Interviewer: The target is a DUF302 domain-containing protein from Vibrionaceae: MTTKIKRFLIATAILMNTQATFSAEEKVEQLGLFTNVGSACPFTIDQVYNAVEGEFVRARVKPSDNLLFNLNISVSCIAITNQAGNKTGYAVSYDIRYGTKMEGETNVLIETPQYGSMLVGGDGAGSSLFFINAIKNSTSSALTDFLKMTME

The starting minibinder is: GIRKIEIDLSDFKRKDDDDDEDEYERFLELLKKLKKEFENEVGTEVKIYIDDDDPYIFIFEYEDDDDDEDILEIVKNVLSNIIDELN

Predicted complex (target, then binder):
């Protein structure tokens, strides 16, 4: 074997490794996305899903229908009433945790880390934005941690 | 562990022809009442922080060792009392 052939084989191996590395680095991460929104909430499941999906896009994470490993977003609301019985606000609890879900079964949630919180606001459009933004921000934190895990 | 509740009270502020600073001071007095009622319900000290950007957003922080499912009902009941005083 001449030195030219050895140099060609080494360069080919480097290019193959570089292409494999490049292809792996270009991969878009995927994460299952499971959402649930209580009927008492002043916003819809579609509003929550669209806001959360936006954070997936910004993080370059593709939401997947495969829920074997998923980010679970569950939102529960209770209306706040005055003494006259009129709704004036909401208390909102949202739970953001990773989970695993088999088809036809309940999502099994991983206890830590947890990104959920509790919110209180009025019944106006400004409060609905406040609620949605809080859920978005907590979703962003979870996706940041997900991406950190994929770097290891 | 430590729990945090974010409370946006901007929809409950009273619109008045009076000085906005006087209305905000009245609002802070009602917030002190909310703090005490909440502390009575949760059984521990509650710390309050004001959001850096919105003076009507408050963060209630307290130690929670146990189940926090009752917390939605606690917040509902406490806020219902304060809402009537805002009127």
């Amino acid at each position: 074997m001449t030195t030219k052939i050895k140099r060609f084989l080494i360069a080919t191996a480097i290019l193959m490794n570089t292409q494999a590395t490049f292809s792996a680095e270009e991969k878009v991460e995927q994460l299952g996305l499971f959402t649930n929104v209580g009927s008492a909430c002043p916003f819809t499941i579609d509003q929550v899903y669209n806001a959360v999906e936006g954070e997936f896009v910004r993080a370059r994470v593709k939401p997947s229908d495969n829920l074997l490993f998923n980010l679970n977003i569950s939102v529960s609301c209770i209306a706040i009433t005055n003494q006259a019985g009129n709704k004036t606000g909401y208390a909102v609890s949202y739970d953001i945790r990773y989970g695993t879900k088999m088809e036809g079964e309940t999502n099994v949630l991983i206890e830590t880390p947890q990104y959920g919180s509790m919110l209180v606001g009025g019944d106006g459009a400004g409060s609905s934005l406040f609620f949605i933004n809080a859920i978005k921000n907590s979703t962003s934190s979870a996706l940041t941690d997900f991406l950190k895990m994929t770097m290891e | 562990g430590i729990r945090k509740i974010e409370i946006d009270l901007s929809d409950f502020k009273r619109k008045d022809d009076d000085d906005d600073e006087d209305e905000y001071e009245r609002f802070l007095e009602l917030l002190k009442k909310l703090k005490k009622e909440f502390e009575n319900e949760v059984g521990t000290e509650v710390k309050i922080y004001i959001d850096d950007d919105d003076p009507y957003i408050f963060i209630f922080e307290y130690e929670d060792d146990d189940d926090d499912e009752d917390i939605l009902e606690i917040v509902k009941n406490v806020l219902s009392n304060i809402i009537d005083e805002l009127n």

Designer: Every structure and change in binding here is computed, not measured.

Interviewer: In the first trial, would p.Asp11Thr with p.Phe12Tyr bind less well than the starting parent?

Designer: Yes, it is predicted to bind less well. In the parent's loop, Asp11 hydrogen-bonds to target Ser127 and the Gly124 backbone, while Phe12 rests on target Thr88 and Gly122. The variant has no reliable placement, so neither swap can be singled out.

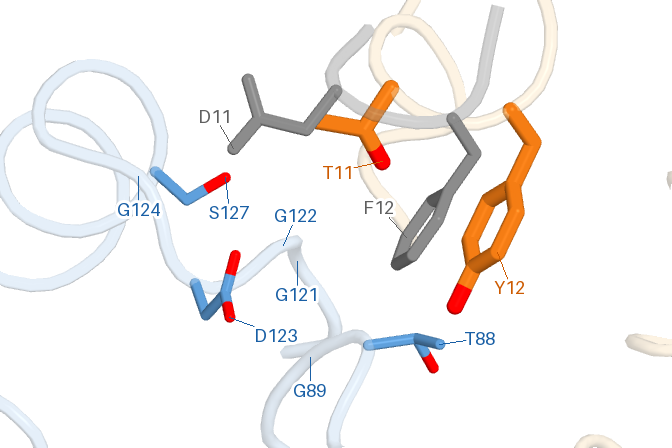
Close-up of p.Asp11Thr and p.Phe12Tyr, with old side chains gray, new ones orange and target residues, including Thr88, Gly122 and Ser127, blue. Only one of the repeated predictions is pictured each time, with dashes for its possible hydrogen bonds; the text counts only contacts that most of the models share.

Interviewer: How does p.Ile7Val with p.Asp11Glu compare with the parent?

Designer: It probably matches the parent, which stays. The smaller Val7 still meets target Val120. The longer Glu11 adds hydrogen bonds to the target's backbone at Asp123 and Gly126, but remains near Asp123's negative charge.

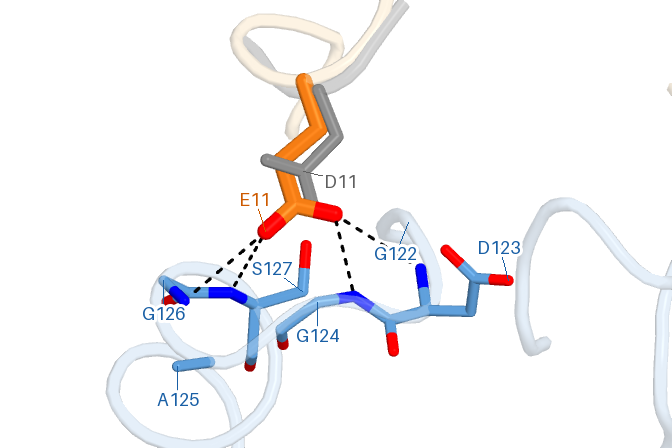
The p.Asp11Glu swap beside target Gly122 through Ser127.

Interviewer: Is p.Asp68Asn predicted to strengthen or weaken binding?

Designer: Neither; predicted binding stays about the same. Asp68, in the binder's second helix, only grazes target Met118, and asparagine makes no lasting contact, so there seems little to lose in this parent.

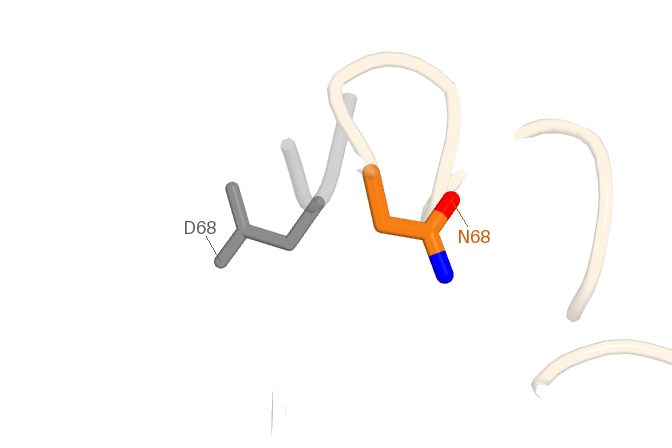
The p.Asp68Asn swap, with no target residue close enough to draw.

Interviewer: Would p.Tyr56Phe bind less well?

Designer: Yes, weaker binding is expected. The swap removes a hydroxyl from a binder loop residue with no stable target contact, and the variant cannot be placed confidently. The contacts don't explain this loss.

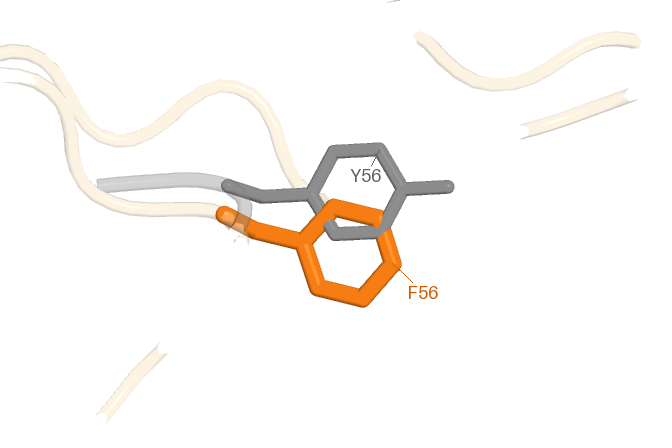
The p.Tyr56Phe swap, with no target residue within drawing range.

Interviewer: How do p.Ile5Val and p.Asp68Asn fare together?

Designer: They probably underperform the parent. Ile5, on the binder's first strand, lies against target Met118; the variant's placement is uncertain. Since p.Asp68Asn alone is neutral here, suspicion falls on the shorter valine or the combination.

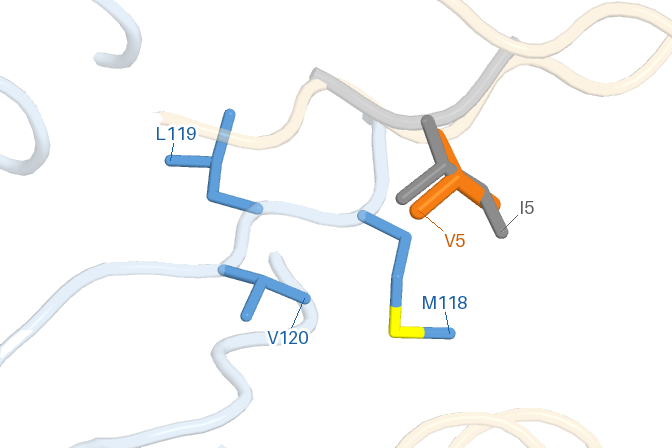
The p.Ile5Val swap beside target Met118, Leu119 and Val120.

Interviewer: Should p.Ile57Val with p.Val75Leu strengthen or weaken binding?

Designer: The pair is predicted to strengthen it greatly, and this becomes the parent. On the second helix, Val75 touches only target Ala91, whereas Leu75 also reaches Met118 and Val120. On the third strand, Val57 gives up isoleucine's contact with target Phe130. Binder Asp68 now settles against target Ser93 and Met118, hydrogen-bonding to the serine. Leucine plausibly fills the hydrophobic patch better, though neither swap is tested alone.

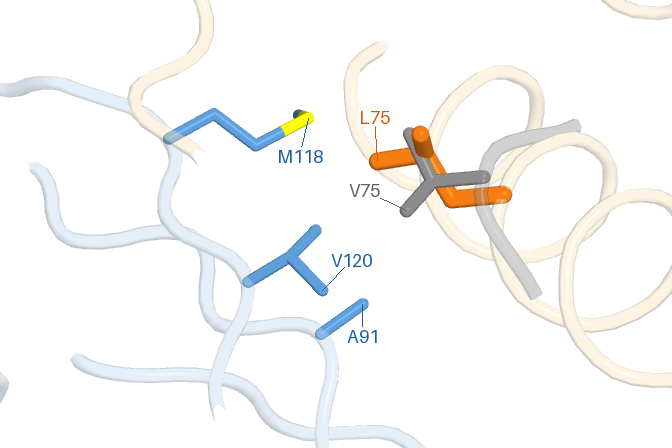
The p.Val75Leu swap with target Ala91, Met118 and Val120.

Interviewer: Would p.Ser80Gly bind less well than this new parent?

Designer: No, about as well in the prediction. Binder Ser80 hydrogen-bonds to the backbone of target Thr81, while glycine merely brushes target Ile80 through Gln83. That bond appears dispensable, though serine stays.

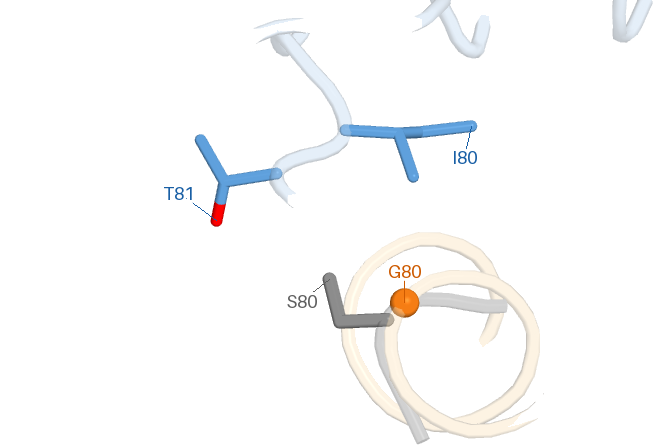
The p.Ser80Gly swap beside target Ile80 and Thr81.

Interviewer: What is the effect of p.Ile5Val with p.Asp84Asn?

Designer: It probably underperforms the parent by a wide margin. Val5 still touches target Met118, but binder Asp68 and Leu75 lose their contacts with it. Late in the second helix, Asp84 rests on target Gln83 and hydrogen-bonds to its backbone; Asn84 only lies against target Asn82. Either swap could be responsible.

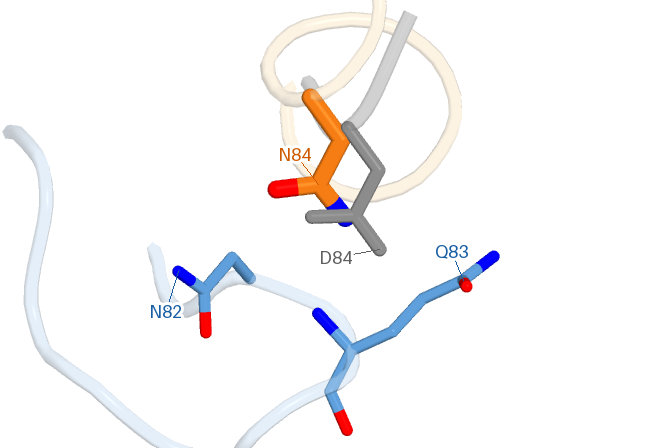
The p.Asp84Asn swap beside target Asn82 and Gln83.

Interviewer: Is p.Asp8Asn with p.Asp84Ala expected to strengthen or weaken binding?

Designer: It is expected to weaken it sharply. Asn8 preserves the strand's backbone pairing with target Val120 and its contact with Phe130. Ala84 loses hold of target Gln83, and binder Asp68 loses its contacts too. Both trials replacing Asp84 suffer badly, suggesting its carboxylate anchors the helix, but neither isolates it.

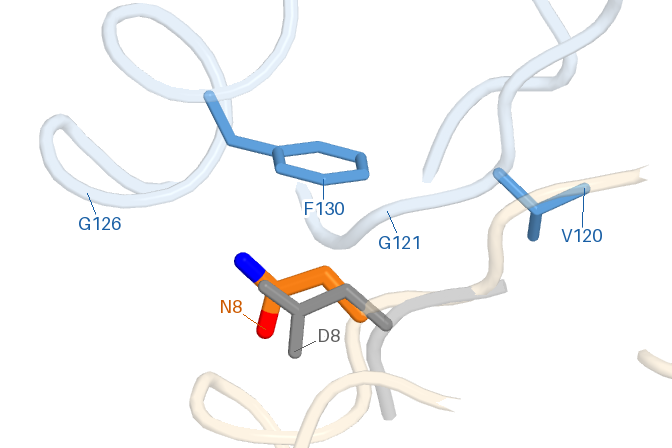
The p.Asp8Asn swap near target Val120 and Phe130.

Interviewer: Would p.Leu72Lys bind less well?

Designer: No, it is predicted to bind better, and it is carried forward. Leu72, on the second helix, lies across target Ser76, Ile78, Ala91, Val92, Ser93 and Met118. Lysine keeps nearly all that packing and adds hydrogen bonds to both serines, including the Ser76 backbone. Binder Glu69 also bonds to Ser76, while Asp68 loses its bond to Ser93. A hydrocarbon stem with a polar tip seems to suit this mixed surface.

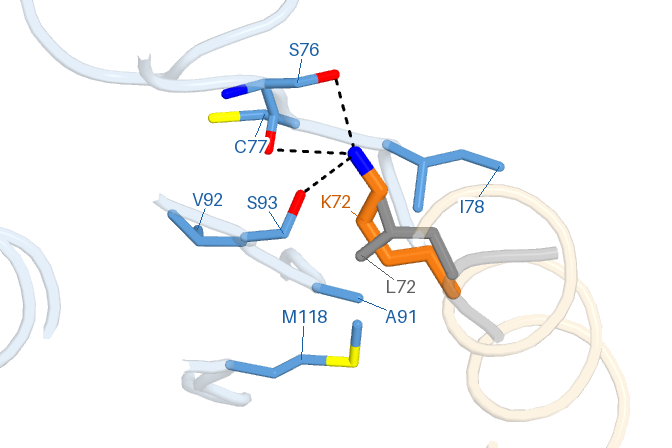
The p.Leu72Lys swap among target Ser76, Ile78, Ser93 and Met118.

Interviewer: How does p.Asp11Glu alone compare with the updated parent?

Designer: It probably matches it, so aspartate stays. Glutamate again adds bonds to the target's backbone at Asp123 and Gly126, but approaches Asp123's like charge. Repulsion or extra flexibility may cancel the gain.

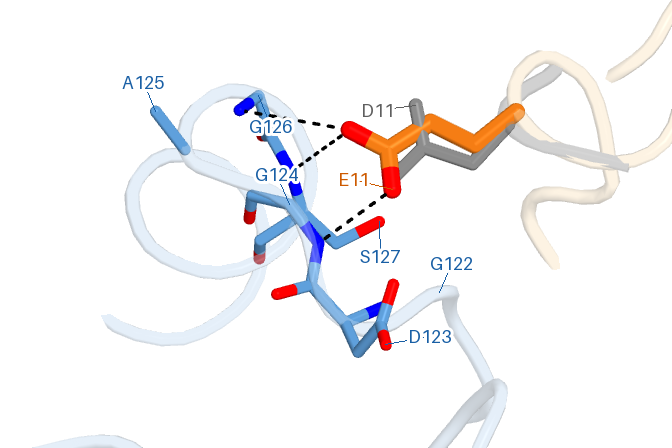
The p.Asp11Glu swap near target Asp123, Gly124, Gly126 and Ser127.

Interviewer: Which way does p.Phe12Glu move predicted binding?

Designer: It is predicted to weaken it. The binder's ring covers target Thr88, Gly121 and Gly122, whereas glutamate only skims Thr88 and Gly122. Glycines leave the backbone exposed, which likely suits a flat ring better than a charged group.

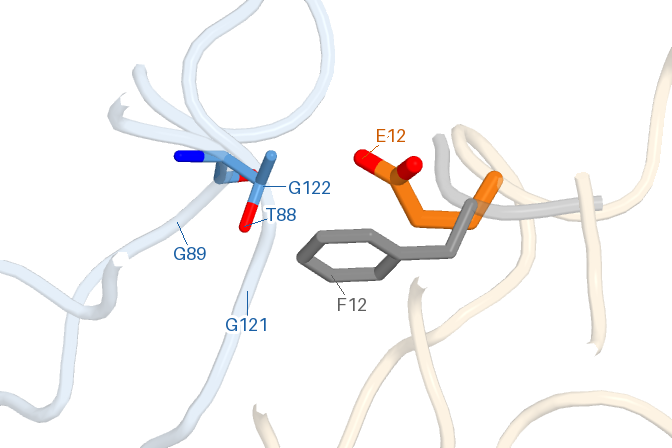
The p.Phe12Glu swap beside target Thr88, Gly121 and Gly122.

Interviewer: Would p.Asp68Asn bind less well on the current parent?

Designer: Yes, far less well, by prediction. Asp68 now sits against target Ser93 and Met118, while asparagine scarcely reaches Met118. Binder Glu69 loses its bond to target Ser76, and Lys72 loses the Ser76 backbone and Val92. Perhaps Asp68's charge positions Lys72, one helical turn away. That would explain why the same swap is harmless in the starting design, which has leucine there.

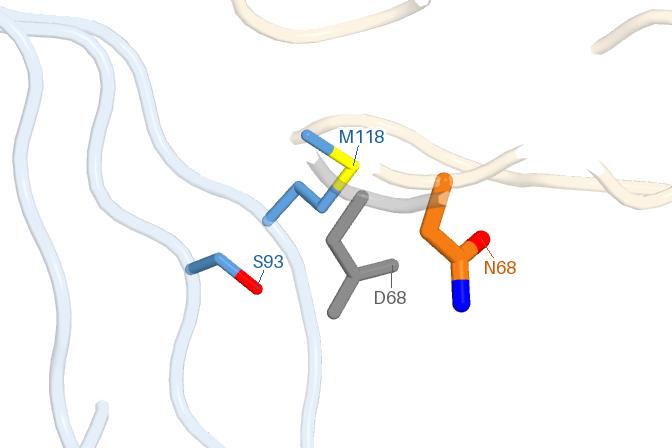
The p.Asp68Asn swap beside target Ser93 and Met118.

Interviewer: How does p.Lys76Ala affect the binder?

Designer: It probably falls far below the parent. From the second helix, Lys76 spans target Ile78 and Ile80, but alanine reaches only Ile78. Binder Asp68 and Lys72 also shed contacts, so the long side chain may help seat the helix.

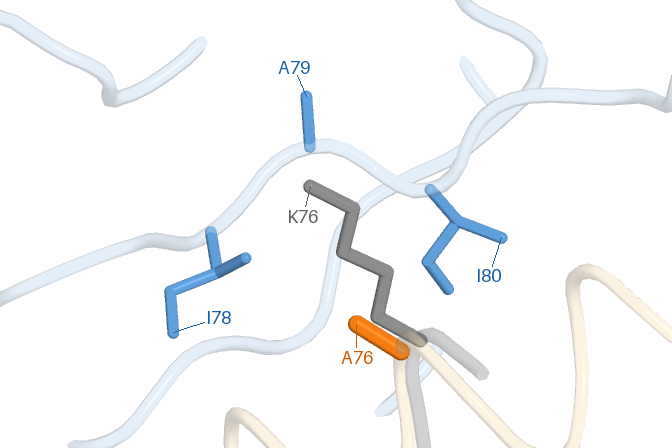
The p.Lys76Ala swap with target Ile78, Ala79 and Ile80.

Interviewer: Should p.Lys76Leu strengthen or weaken binding?

Designer: It is predicted to weaken it greatly. Leucine keeps target Ile78 but trades Ile80 for Ala91 and Met118, and the binder shifts. Its Asp68 and Glu69 lose their target contacts. Hydrophobic bulk apparently cannot replace lysine's reach or charge.

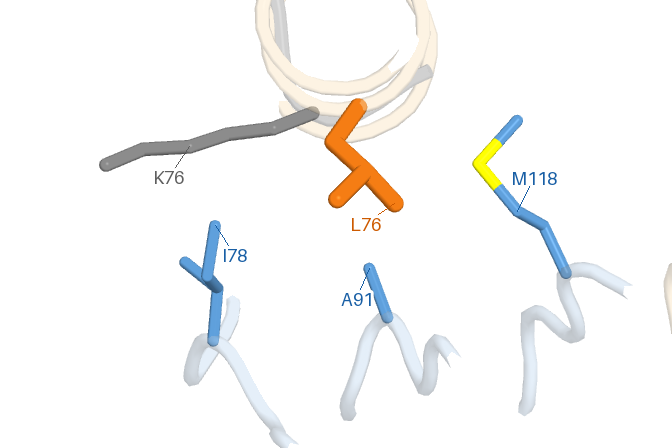
The p.Lys76Leu swap near target Ile78, Ala91 and Met118, with the old binder laid onto the new pose.

Interviewer: Would p.Asp11Glu with p.Ser80Gly bind less well?

Designer: No, it is modelled to bind about as well, and the parent stays. Glu11 gains its extra backbone bonds near target Asp123's charge, while Gly80 drops the bond to target Thr81. Each swap is also neutral separately.

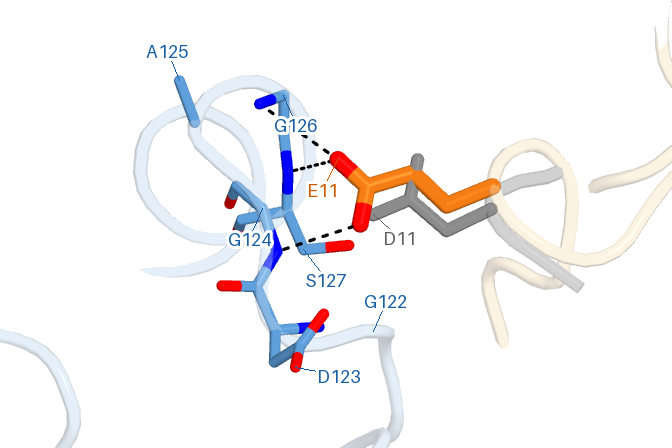
The p.Asp11Glu swap alongside target Gly122 through Ser127.

Interviewer: Which design is best overall?

Designer: The one carrying p.Ile57Val, p.Leu72Lys and p.Val75Leu, predicted to bind far better than the start: GIRKIEIDLSDFKRKDDDDDEDEYERFLELLKKLKKEFENEVGTEVKIYIDDDDPYVFIFEYEDDDDDEDIKEILKNVLSNIIDELN

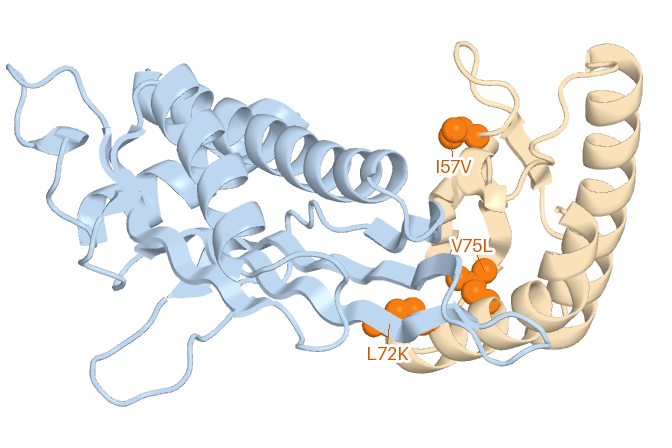
The whole final complex, with the target pale blue, the binder pale orange and side chains that differ from the start as orange spheres.

Interviewer: What does this target want from a binder?

Designer: The predictions favor a strand and a helix sharing the target's hydrophobic patch at Ala91, Met118 and Val120. Binder Glu6 and Asp8 pair backbone to backbone with the target's strand, while Ile5, Ile7, Ile71 and Leu75 supply nonpolar packing.

Along the binder's helix, they favor long, polar-tipped side chains: Lys72 reaching target Ser76 and Ser93, apparently supported by Asp68, and Lys76 lying across target Ile78 and Ile80. At the edges, they favor the binder's Phe12 ring and probably Asp84. Binder position 11 accepts either acid, and position 80 serine or glycine.

They argue against replacing Lys76 with alanine or leucine, putting an acid at position 12, or neutralizing Asp68 once Lys72 is present. Removing Tyr56's hydroxyl is also unfavorable, and shortening Ile5 may be. A swap that looks harmless in one parent needs rechecking when its neighbors change.